# Nanobody edits against a DUF6894 family protein

The target is a DUF6894 family protein from Lichenihabitans sp. Uapishka_5.

Target sequence: MPFLFIHLRDSEYCARDEGAEFDTPEAALAFGVKGAVALASEEIGKGHQGTAIVVNIEQEDGTRLLTSAVAVSVSPLMAVESYDIILQ

Starting nanobody, numbered sequentially along the chain: EVQLQESGGGLVQAGGSLRLSCAASGRTSSVDIMGWFRQAPGKEREFVAEIFLKRGRTYYADSVKGRFTISRDNAKNTVYLQMNSLKPEDTAVYYCAAKNRFARDYHYWGQGTQVTVSS

Predicted starting complex, target first:
Amino acid sequence: MPFLFIHLRDSEYCARDEGAEFDTPEAALAFGVKGAVALASEEIGKGHQGTAIVVNIEQEDGTRLLTSAVAVSVSPLMAVESYDIILQ
Amino acid sequence: EVQLQESGGGLVQAGGSLRLSCAASGRTSSVDIMGWFRQAPGKEREFVAEIFLKRGRTYYADSVKGRFTISRDNAKNTVYLQMNSLKPEDTAVYYCAAKNRFARDYHYWGQGTQVTVSS
């Protein structure tokens, strides 16, 4: 079982990780994506309109095996009843 | 909630040693990382050290590397900061902090303990 690191990053922040064993790099990525969703949710809860978190799966030497991203945005929409009716 | 209580601060001569303790209580099952920060008068709070509680991996600020050691006792929900070769510039209020594994910010903070290093 490979020993892998999950690094979460946005423009201001890069999370440290202590590493763990995973069945596959894809399993580590799935776990990291769950962590990125939680982090993004916390940032939106502070009132941010959006955030994007890059998830990198790396070996101890820094070799990048997989990467993904989680992006969350909150878009203000105008409440226009006729517009809503057209779309429905 | 998680509560953090620091202890072990005090006055110490330059070159001396001091050990800080931070006991965590409450809903500690979601705490993955504990750390130490410090704030000197007129300065911003700065990172000192952190430890991942499960596997024990540690990280240090460059200014304390080689002199300070963070450790944990998971049975007591406690982390320690062993401070050796203390310098007057280490004088600060030291804060214990705790967070979840992937969190950006530390969510829980202690009240702080004063460390004063006399020359």
């Amino acid at each position: 079982m490979p020993f892998l690191f999950i690094h979460l990053r946005d423009s201001e922040y890069c999370a440290r990780d202590e590493g763990a064993e995973f069945d596959t790099p894809e399993a580590a990525l799935a776990f990291g994506v769950k962590g990125a969703v939680a982090l993004a949710s916390e940032e939106i809860g502070k009132g941010h309109q959006g955030t994007a978190i890059v998830v990198n799966i790396e070996q101890e030497d820094g070799t990048r095996l997989l990467t993904s991203a989680v992006a969350v945005s909150v878009s203000p929409l105008m409440a226009v009843e006729s517009y809503d009716i057209i779309l429905q | 909630e998680v509560q953090l209580q620091e202890s072990g601060g005090g006055l110490v001569q330059a070159g001396g040693s001091l050990r800080l303790s931070c006991a965590a209580s409450g809903r500690t099952s979601s705490v993955d990382i504990m750390g130490w920060f410090r704030q000197a008068p007129g300065k911003e709070r700065e990172f000192v050290a952190e430890i991942f509680l499960k596997r024990g991996r540690t990280y240090y600020a460059d200014s304390v590397k080689g002199r300070f050691t963070i450790s944990r006792d998971n049975a007591k929900n406690t982390v320690y900061l062993q401070m050796n070769s203390l310098k007057p510039e280490d004088t600060a209020v030291y804060y214990c902090a705790a967070k979840n594994r992937f969190a950006r910010d530390y969510h829980y903070w202690g009240q702080g303990t004063q460390v004063t290093v006399s020359s």

All structures and changes in binding described here are computer predictions, not laboratory measurements.

Candidate 1. Y59->F + F102->W is predicted to strengthen binding over the starting nanobody. In CDR2, position 59 still rests against target R16, and in CDR3, position 102 still meets target I6, L8, F31 and G35. The larger indole may fill that nonpolar patch more fully, but the effects of the two edits cannot be separated. Both are kept, forming the parent sequence, the best design so far.

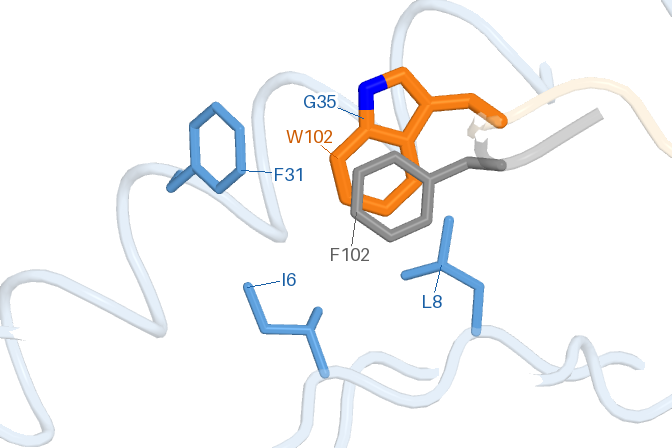
F102->W beside target I6, L8, F31 and G35, with the old side chain gray, the new one orange and target residues blue. Throughout, dashed lines are the polar contacts of just the one model drawn; only those that persist from model to model count as bonds in the text.

Candidate 2. W102->I is predicted to weaken binding sharply relative to the parent sequence, and is dropped. The nanobody can no longer be placed reliably on the target. Isoleucine is hydrophobic too, but probably too small to span target I6, L8, F31 and G35 as tryptophan does.

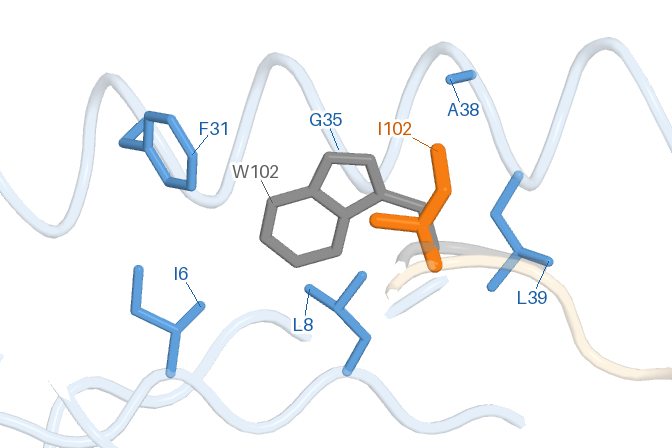
W102->I with target I6, L8, F31, G35, A38 and L39.

Candidate 3. F52->W greatly weakens predicted binding, so F52 stays. This CDR2 phenylalanine lies along the target loop at R16, D17 and E18. Tryptophan yields no dependable model of the complex, perhaps because its double ring does not fit the same space.

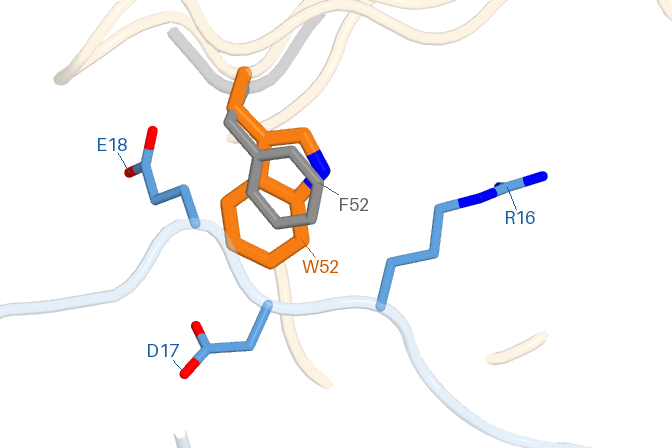
F52->W beside target R16, D17 and E18.

Candidate 4. R104->F is predicted to strengthen binding and joins the parent sequence. The CDR3 arginine forms salt bridges with target D10 and E43 and leans on Y13. Phenylalanine gives up those bridges but nestles among target R9, D10, Y13, C14, A15, L39 and I53. Broad packing appears to be worth more here than charge pairs, which must compete with water.

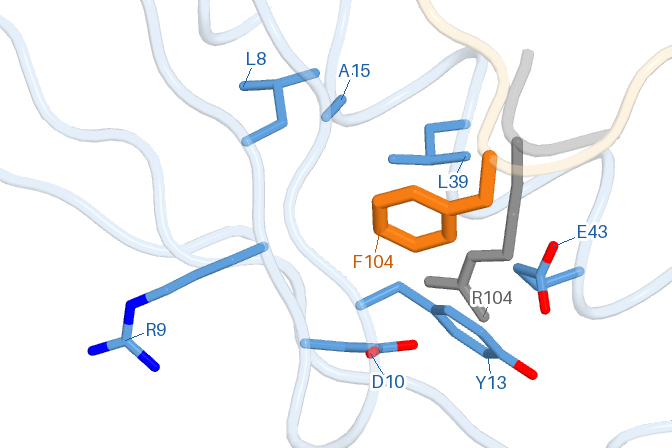
R104->F among target R9, D10, Y13, A15, L39 and E43.

Candidate 5. With G56->E, binding is predicted to weaken, and the glycine is retained. Its backbone hydrogen bond to target E18 gives way to a glancing contact, although binder R57 gains packing against target F5. Glutamate may disturb a backbone shape that glycine allows, or be repelled by E18.

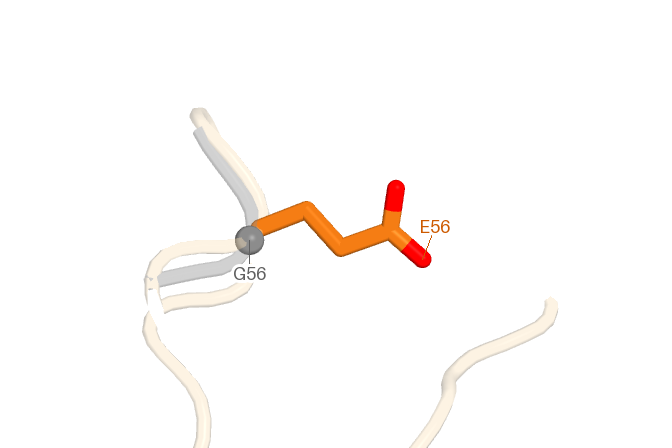
G56->E, with no target residue close enough to be drawn.

Candidate 6. W102->T is predicted to weaken binding severely and is discarded. The variant's position on the target is uncertain. Small, polar threonine seems a poor substitute for a broad ring over target I6, L8, F31 and G35, in line with the isoleucine result.

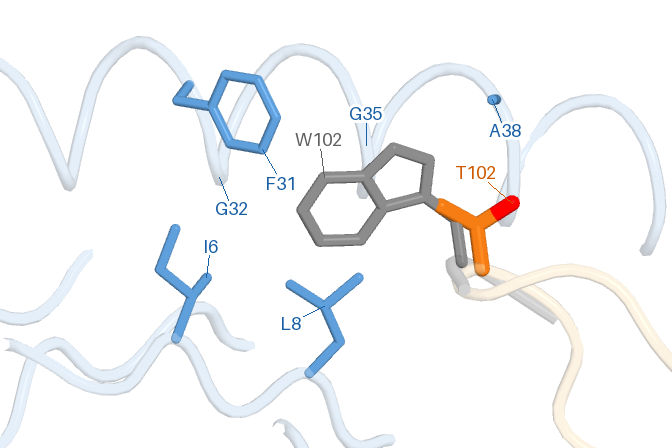
W102->T with target I6, L8, F31, G32, G35 and A38.

Candidate 7. D32->N + F104->R weakens predicted binding, and neither edit is kept. Position 32, in CDR1, makes no consistent target contact with either side chain. Arginine at 104 recovers the salt bridges to target D10 and E43, but its packing shrinks to Y13. Candidate 4 tests that exchange alone in the other direction, which makes position 104 the likely cause.

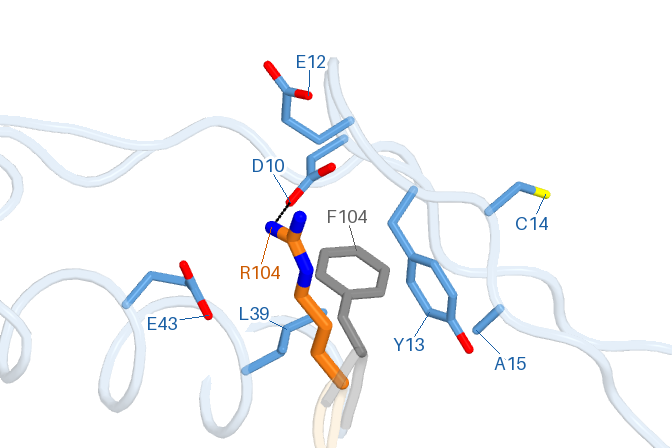
F104->R beside target D10, Y13, A15, L39 and E43.

Candidate 8. R57->Y is predicted to weaken binding, leaving the parent sequence as it is. Tyrosine still touches target E18 but lacks the arginine's hydrogen bond to the backbone of target D17. The bond from binder G56 to target E18 also disappears, suggesting that R57 helps seat this stretch of CDR2.

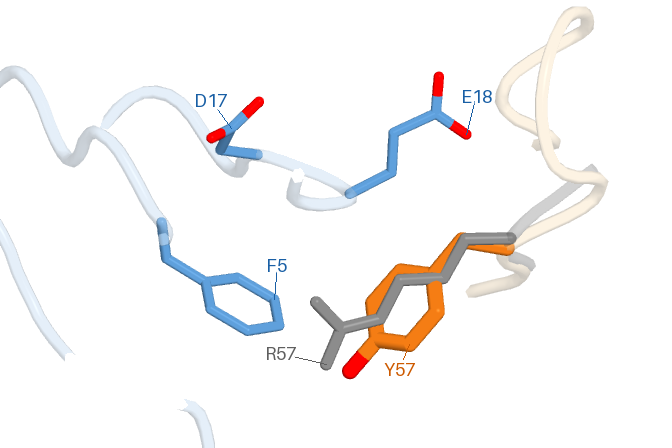
R57->Y near target F5, D17 and E18.

Candidate 9. F52->V brings a large drop in predicted binding and is set aside. No trustworthy bound arrangement emerges. Valine is short and branched, and probably cannot reproduce the flat surface that phenylalanine presents to target R16, D17 and E18.

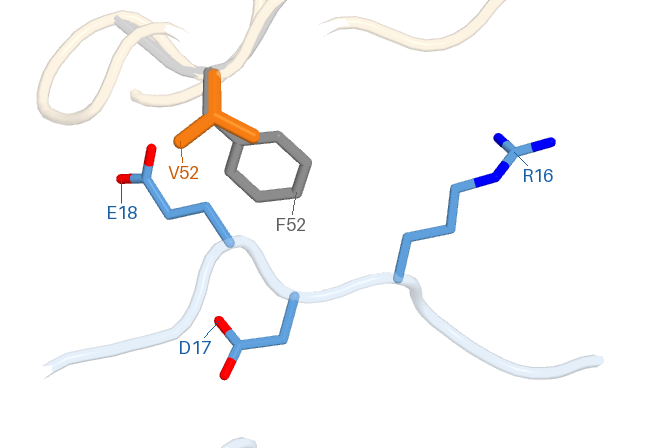
F52->V laid onto the parent sequence's pose, beside target R16, D17 and E18.

Candidate 10. For R55->F, the prediction is weaker binding, so arginine remains. Phenylalanine preserves the backbone hydrogen bond and packing with target E18 but loses target F3, and binder G56 loses its bond to E18. A long, flexible, positive side chain may be better suited to reaching F3 beside an acidic residue.

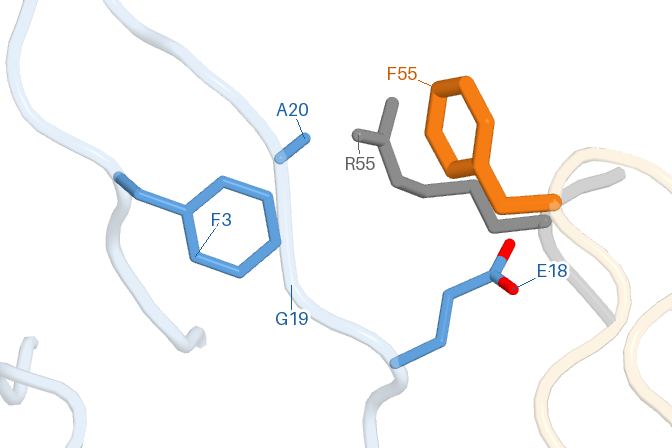
R55->F with target F3, E18, G19 and A20.

Candidate 11. F52->R is predicted to weaken binding greatly and is not adopted. Arginine could in principle pair with target D17 or E18, yet the complex cannot be modelled with confidence. The ring's fit against this loop seems to matter more than complementary charge.

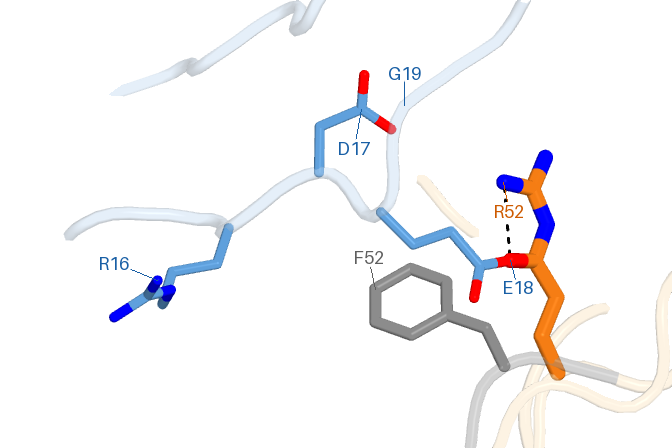
F52->R beside target R16, D17, E18 and G19.

Candidate 12. F104->Y weakens predicted binding, and F104 stays. Tyrosine adds a hydrogen bond to the backbone of target D10 and contact with E43, while holding on to D10, Y13, A15 and L39. It no longer packs against target R9, C14 or I53, so accommodating the hydroxyl may cost more than the new bond returns.

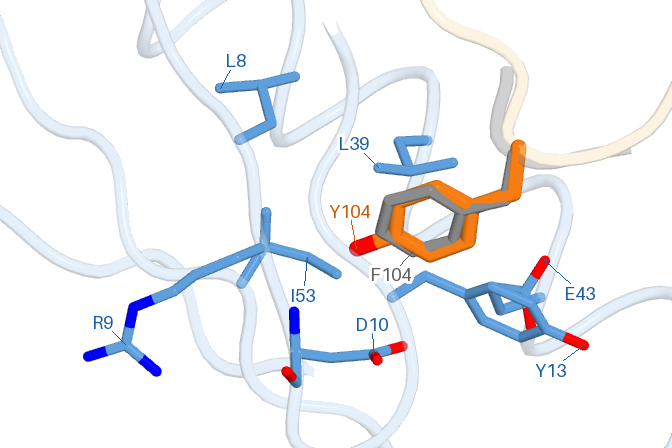
F104->Y among target R9, D10, Y13, L39, E43 and I53.

Candidate 13. D105->K leaves predicted binding about the same and is not carried forward. The aspartate forms a salt bridge with target K46 but sits near the like-charged E43. Lysine instead packs against target Y13 and hydrogen bonds to it, while binder W102 picks up target G32. The gains and losses appear to cancel.

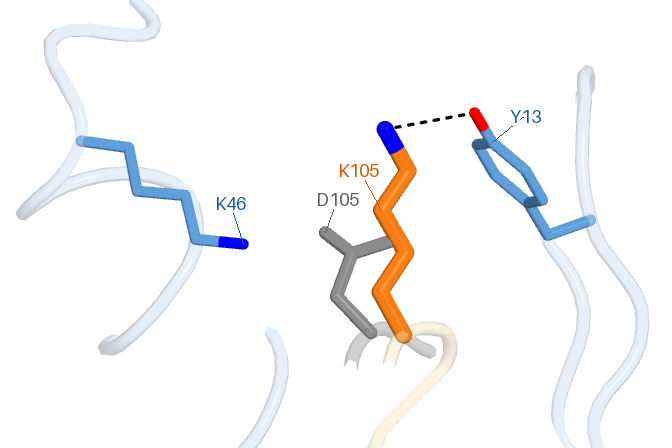
D105->K with target Y13 and K46.

Candidate 14. With F52->I, binding is predicted to be far weaker, and the edit is dropped. As with valine, there is no reliable placement from which to read new contacts. Hydrophobicity alone does not seem to replace the ring along target R16, D17 and E18.

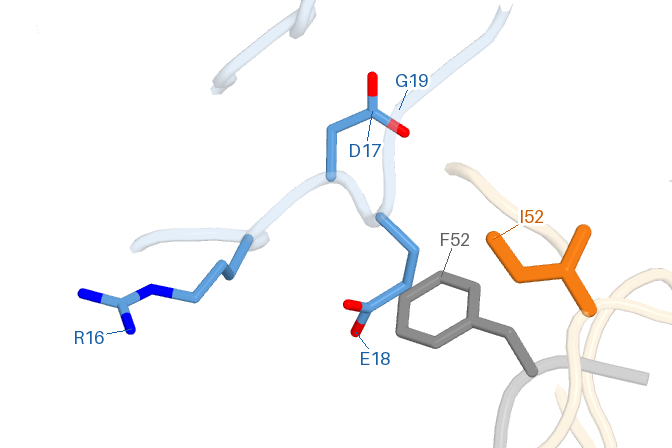
F52->I beside target R16, D17, E18 and G19.

Candidate 15. F59->Y + F104->W is predicted to weaken binding, so both phenylalanines remain. Y59 keeps target R16 and adds a hydrogen bond to the D17 backbone. W104 hydrogen bonds to target D10 and reaches L8 and E43, but loses I53. Binder R57 trades its bond to target D17 for packing on F5 and a salt bridge with E60. Binder H107 loses its hydrogen bond to target E42, and binder D105 is no longer close to target E43. These mixed shifts do not clearly explain the result or single out either edit.

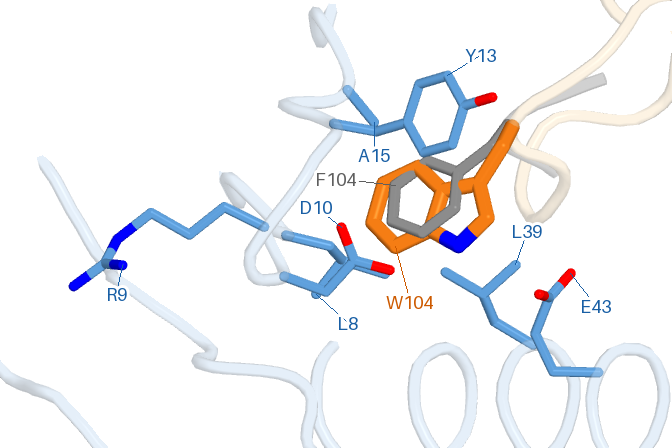
F104->W among target L8, R9, D10, Y13, A15, L39 and E43.

Candidate 16. F52->N + R101->W sharply weakens predicted binding, and both edits are discarded. In the parent sequence, F52 lies along target R16 to E18 and R101 forms a salt bridge with target D17, whereas the variant has no well-defined bound position. Other edits at 52 suggest that losing the ring could suffice, so the effect of the edit at 101 is unknown.

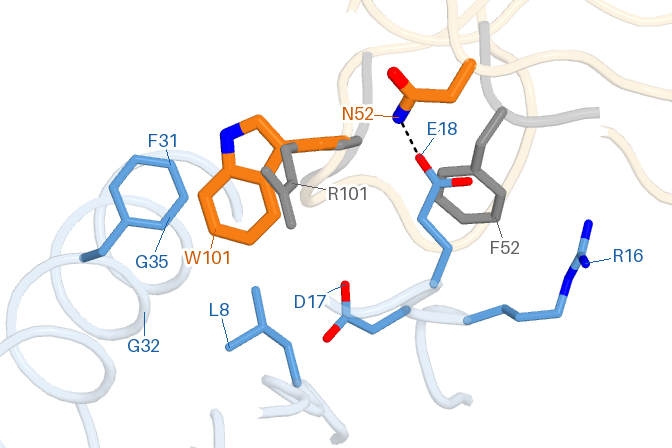
F52->N + R101->W with target L8, R16, D17, E18 and F31.

Candidate 17. F52->Y is predicted to weaken binding by a wide margin and is not kept. Tyrosine retains packing on target R16, D17 and E18 and adds a hydrogen bond to the R16 backbone, while binder F104 gains contact with target E43. Binder G56 loses its bond to target E18, hinting that the hydroxyl displaces CDR2, but the contacts do not account for so large a loss.

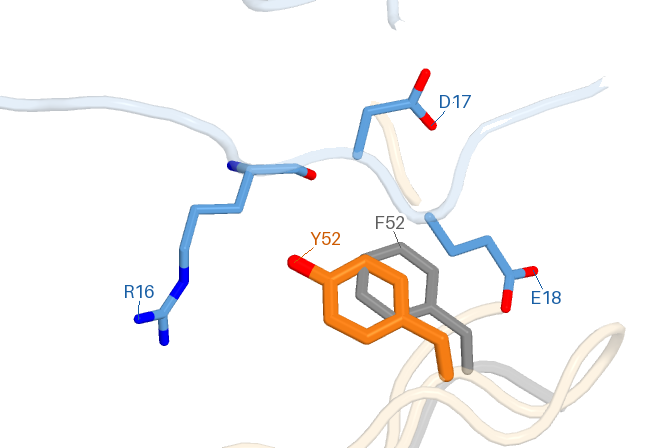
F52->Y beside target R16, D17 and E18.

Candidate 18. A103->F is predicted to strengthen binding and enters the parent sequence. Alanine only grazes target A15, L39 and E42, whereas phenylalanine lies against A38, L39 and E42 on the target helix. Covering that surface apparently outweighs the lost contact between binder F104 and target I53.

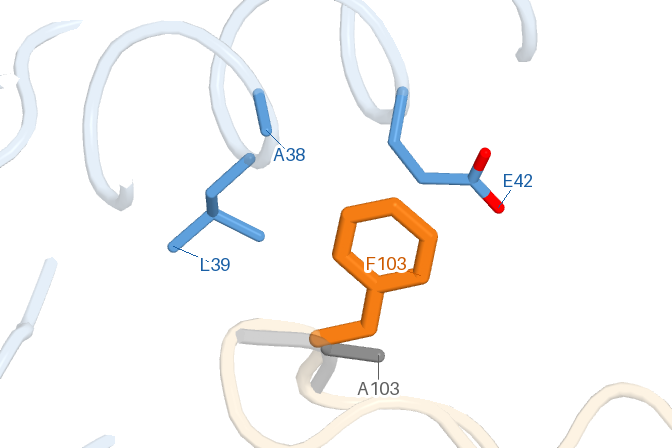
A103->F beside target A38, L39 and E42.

Candidate 19. K54->R makes no appreciable difference to predicted binding, so lysine stays. Both side chains are positive and merely brush target E18, which probably leaves little for the exchange to alter.

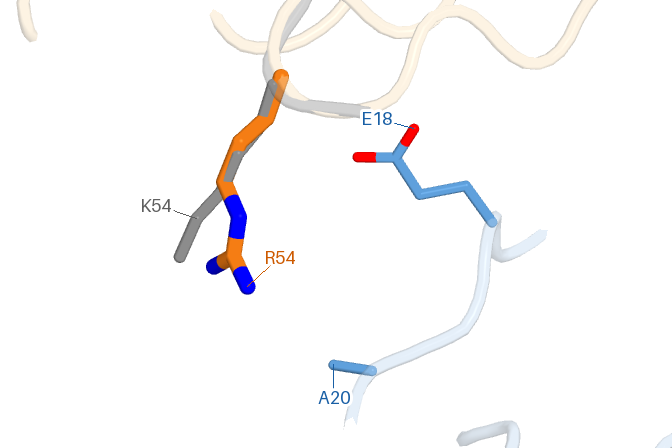
K54->R near target E18 and A20.

The best design overall is candidate 18, which carries Y59->F + F102->W + A103->F + R104->F. It is predicted to bind far more strongly than the starting nanobody, and its interface is modelled with confidence.

Final sequence: EVQLQESGGGLVQAGGSLRLSCAASGRTSSVDIMGWFRQAPGKEREFVAEIFLKRGRTFYADSVKGRFTISRDNAKNTVYLQMNSLKPEDTAVYYCAAKNRWFFDYHYWGQGTQVTVSS

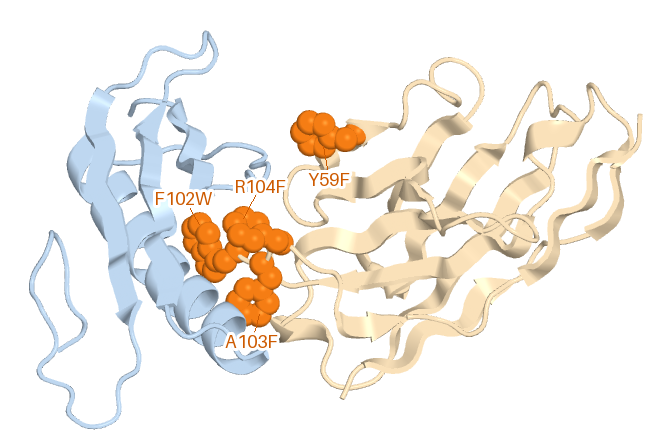
The whole final complex, with the target pale blue, the binder pale orange and side chains that differ from the start as orange spheres.

Against this target, the predictions favor a run of aromatic side chains in CDR3. W102 covers the nonpolar patch around target I6, L8 and F31, F103 rests on the helix at A38, L39 and E42, and F104 fits between the target's R9 to A15 loop and L39. Smaller isoleucine and threonine do very poorly at 102. At 104, a plain phenyl ring is preferred to arginine or tyrosine despite their polar bonds.

In CDR2, the predictions favor preserving the fit to target R16, D17 and E18. That means phenylalanine at 52, where every replacement tried does far worse, glycine at 56 with its backbone hydrogen bond, and arginine rather than an aromatic ring at 55 and 57. The modelled interface also retains F59 against target R16, salt bridges from binder E50, R101 and D105 to target R16, D17 and K46 respectively, and a hydrogen bond from binder H107 to target E42, though none of these is shown to be essential. Position 54 tolerates arginine and 105 tolerates lysine. The edits to avoid are those that trade broad ring packing for an extra polar contact or disturb the CDR2 hydrogen bonds to target D17 and E18.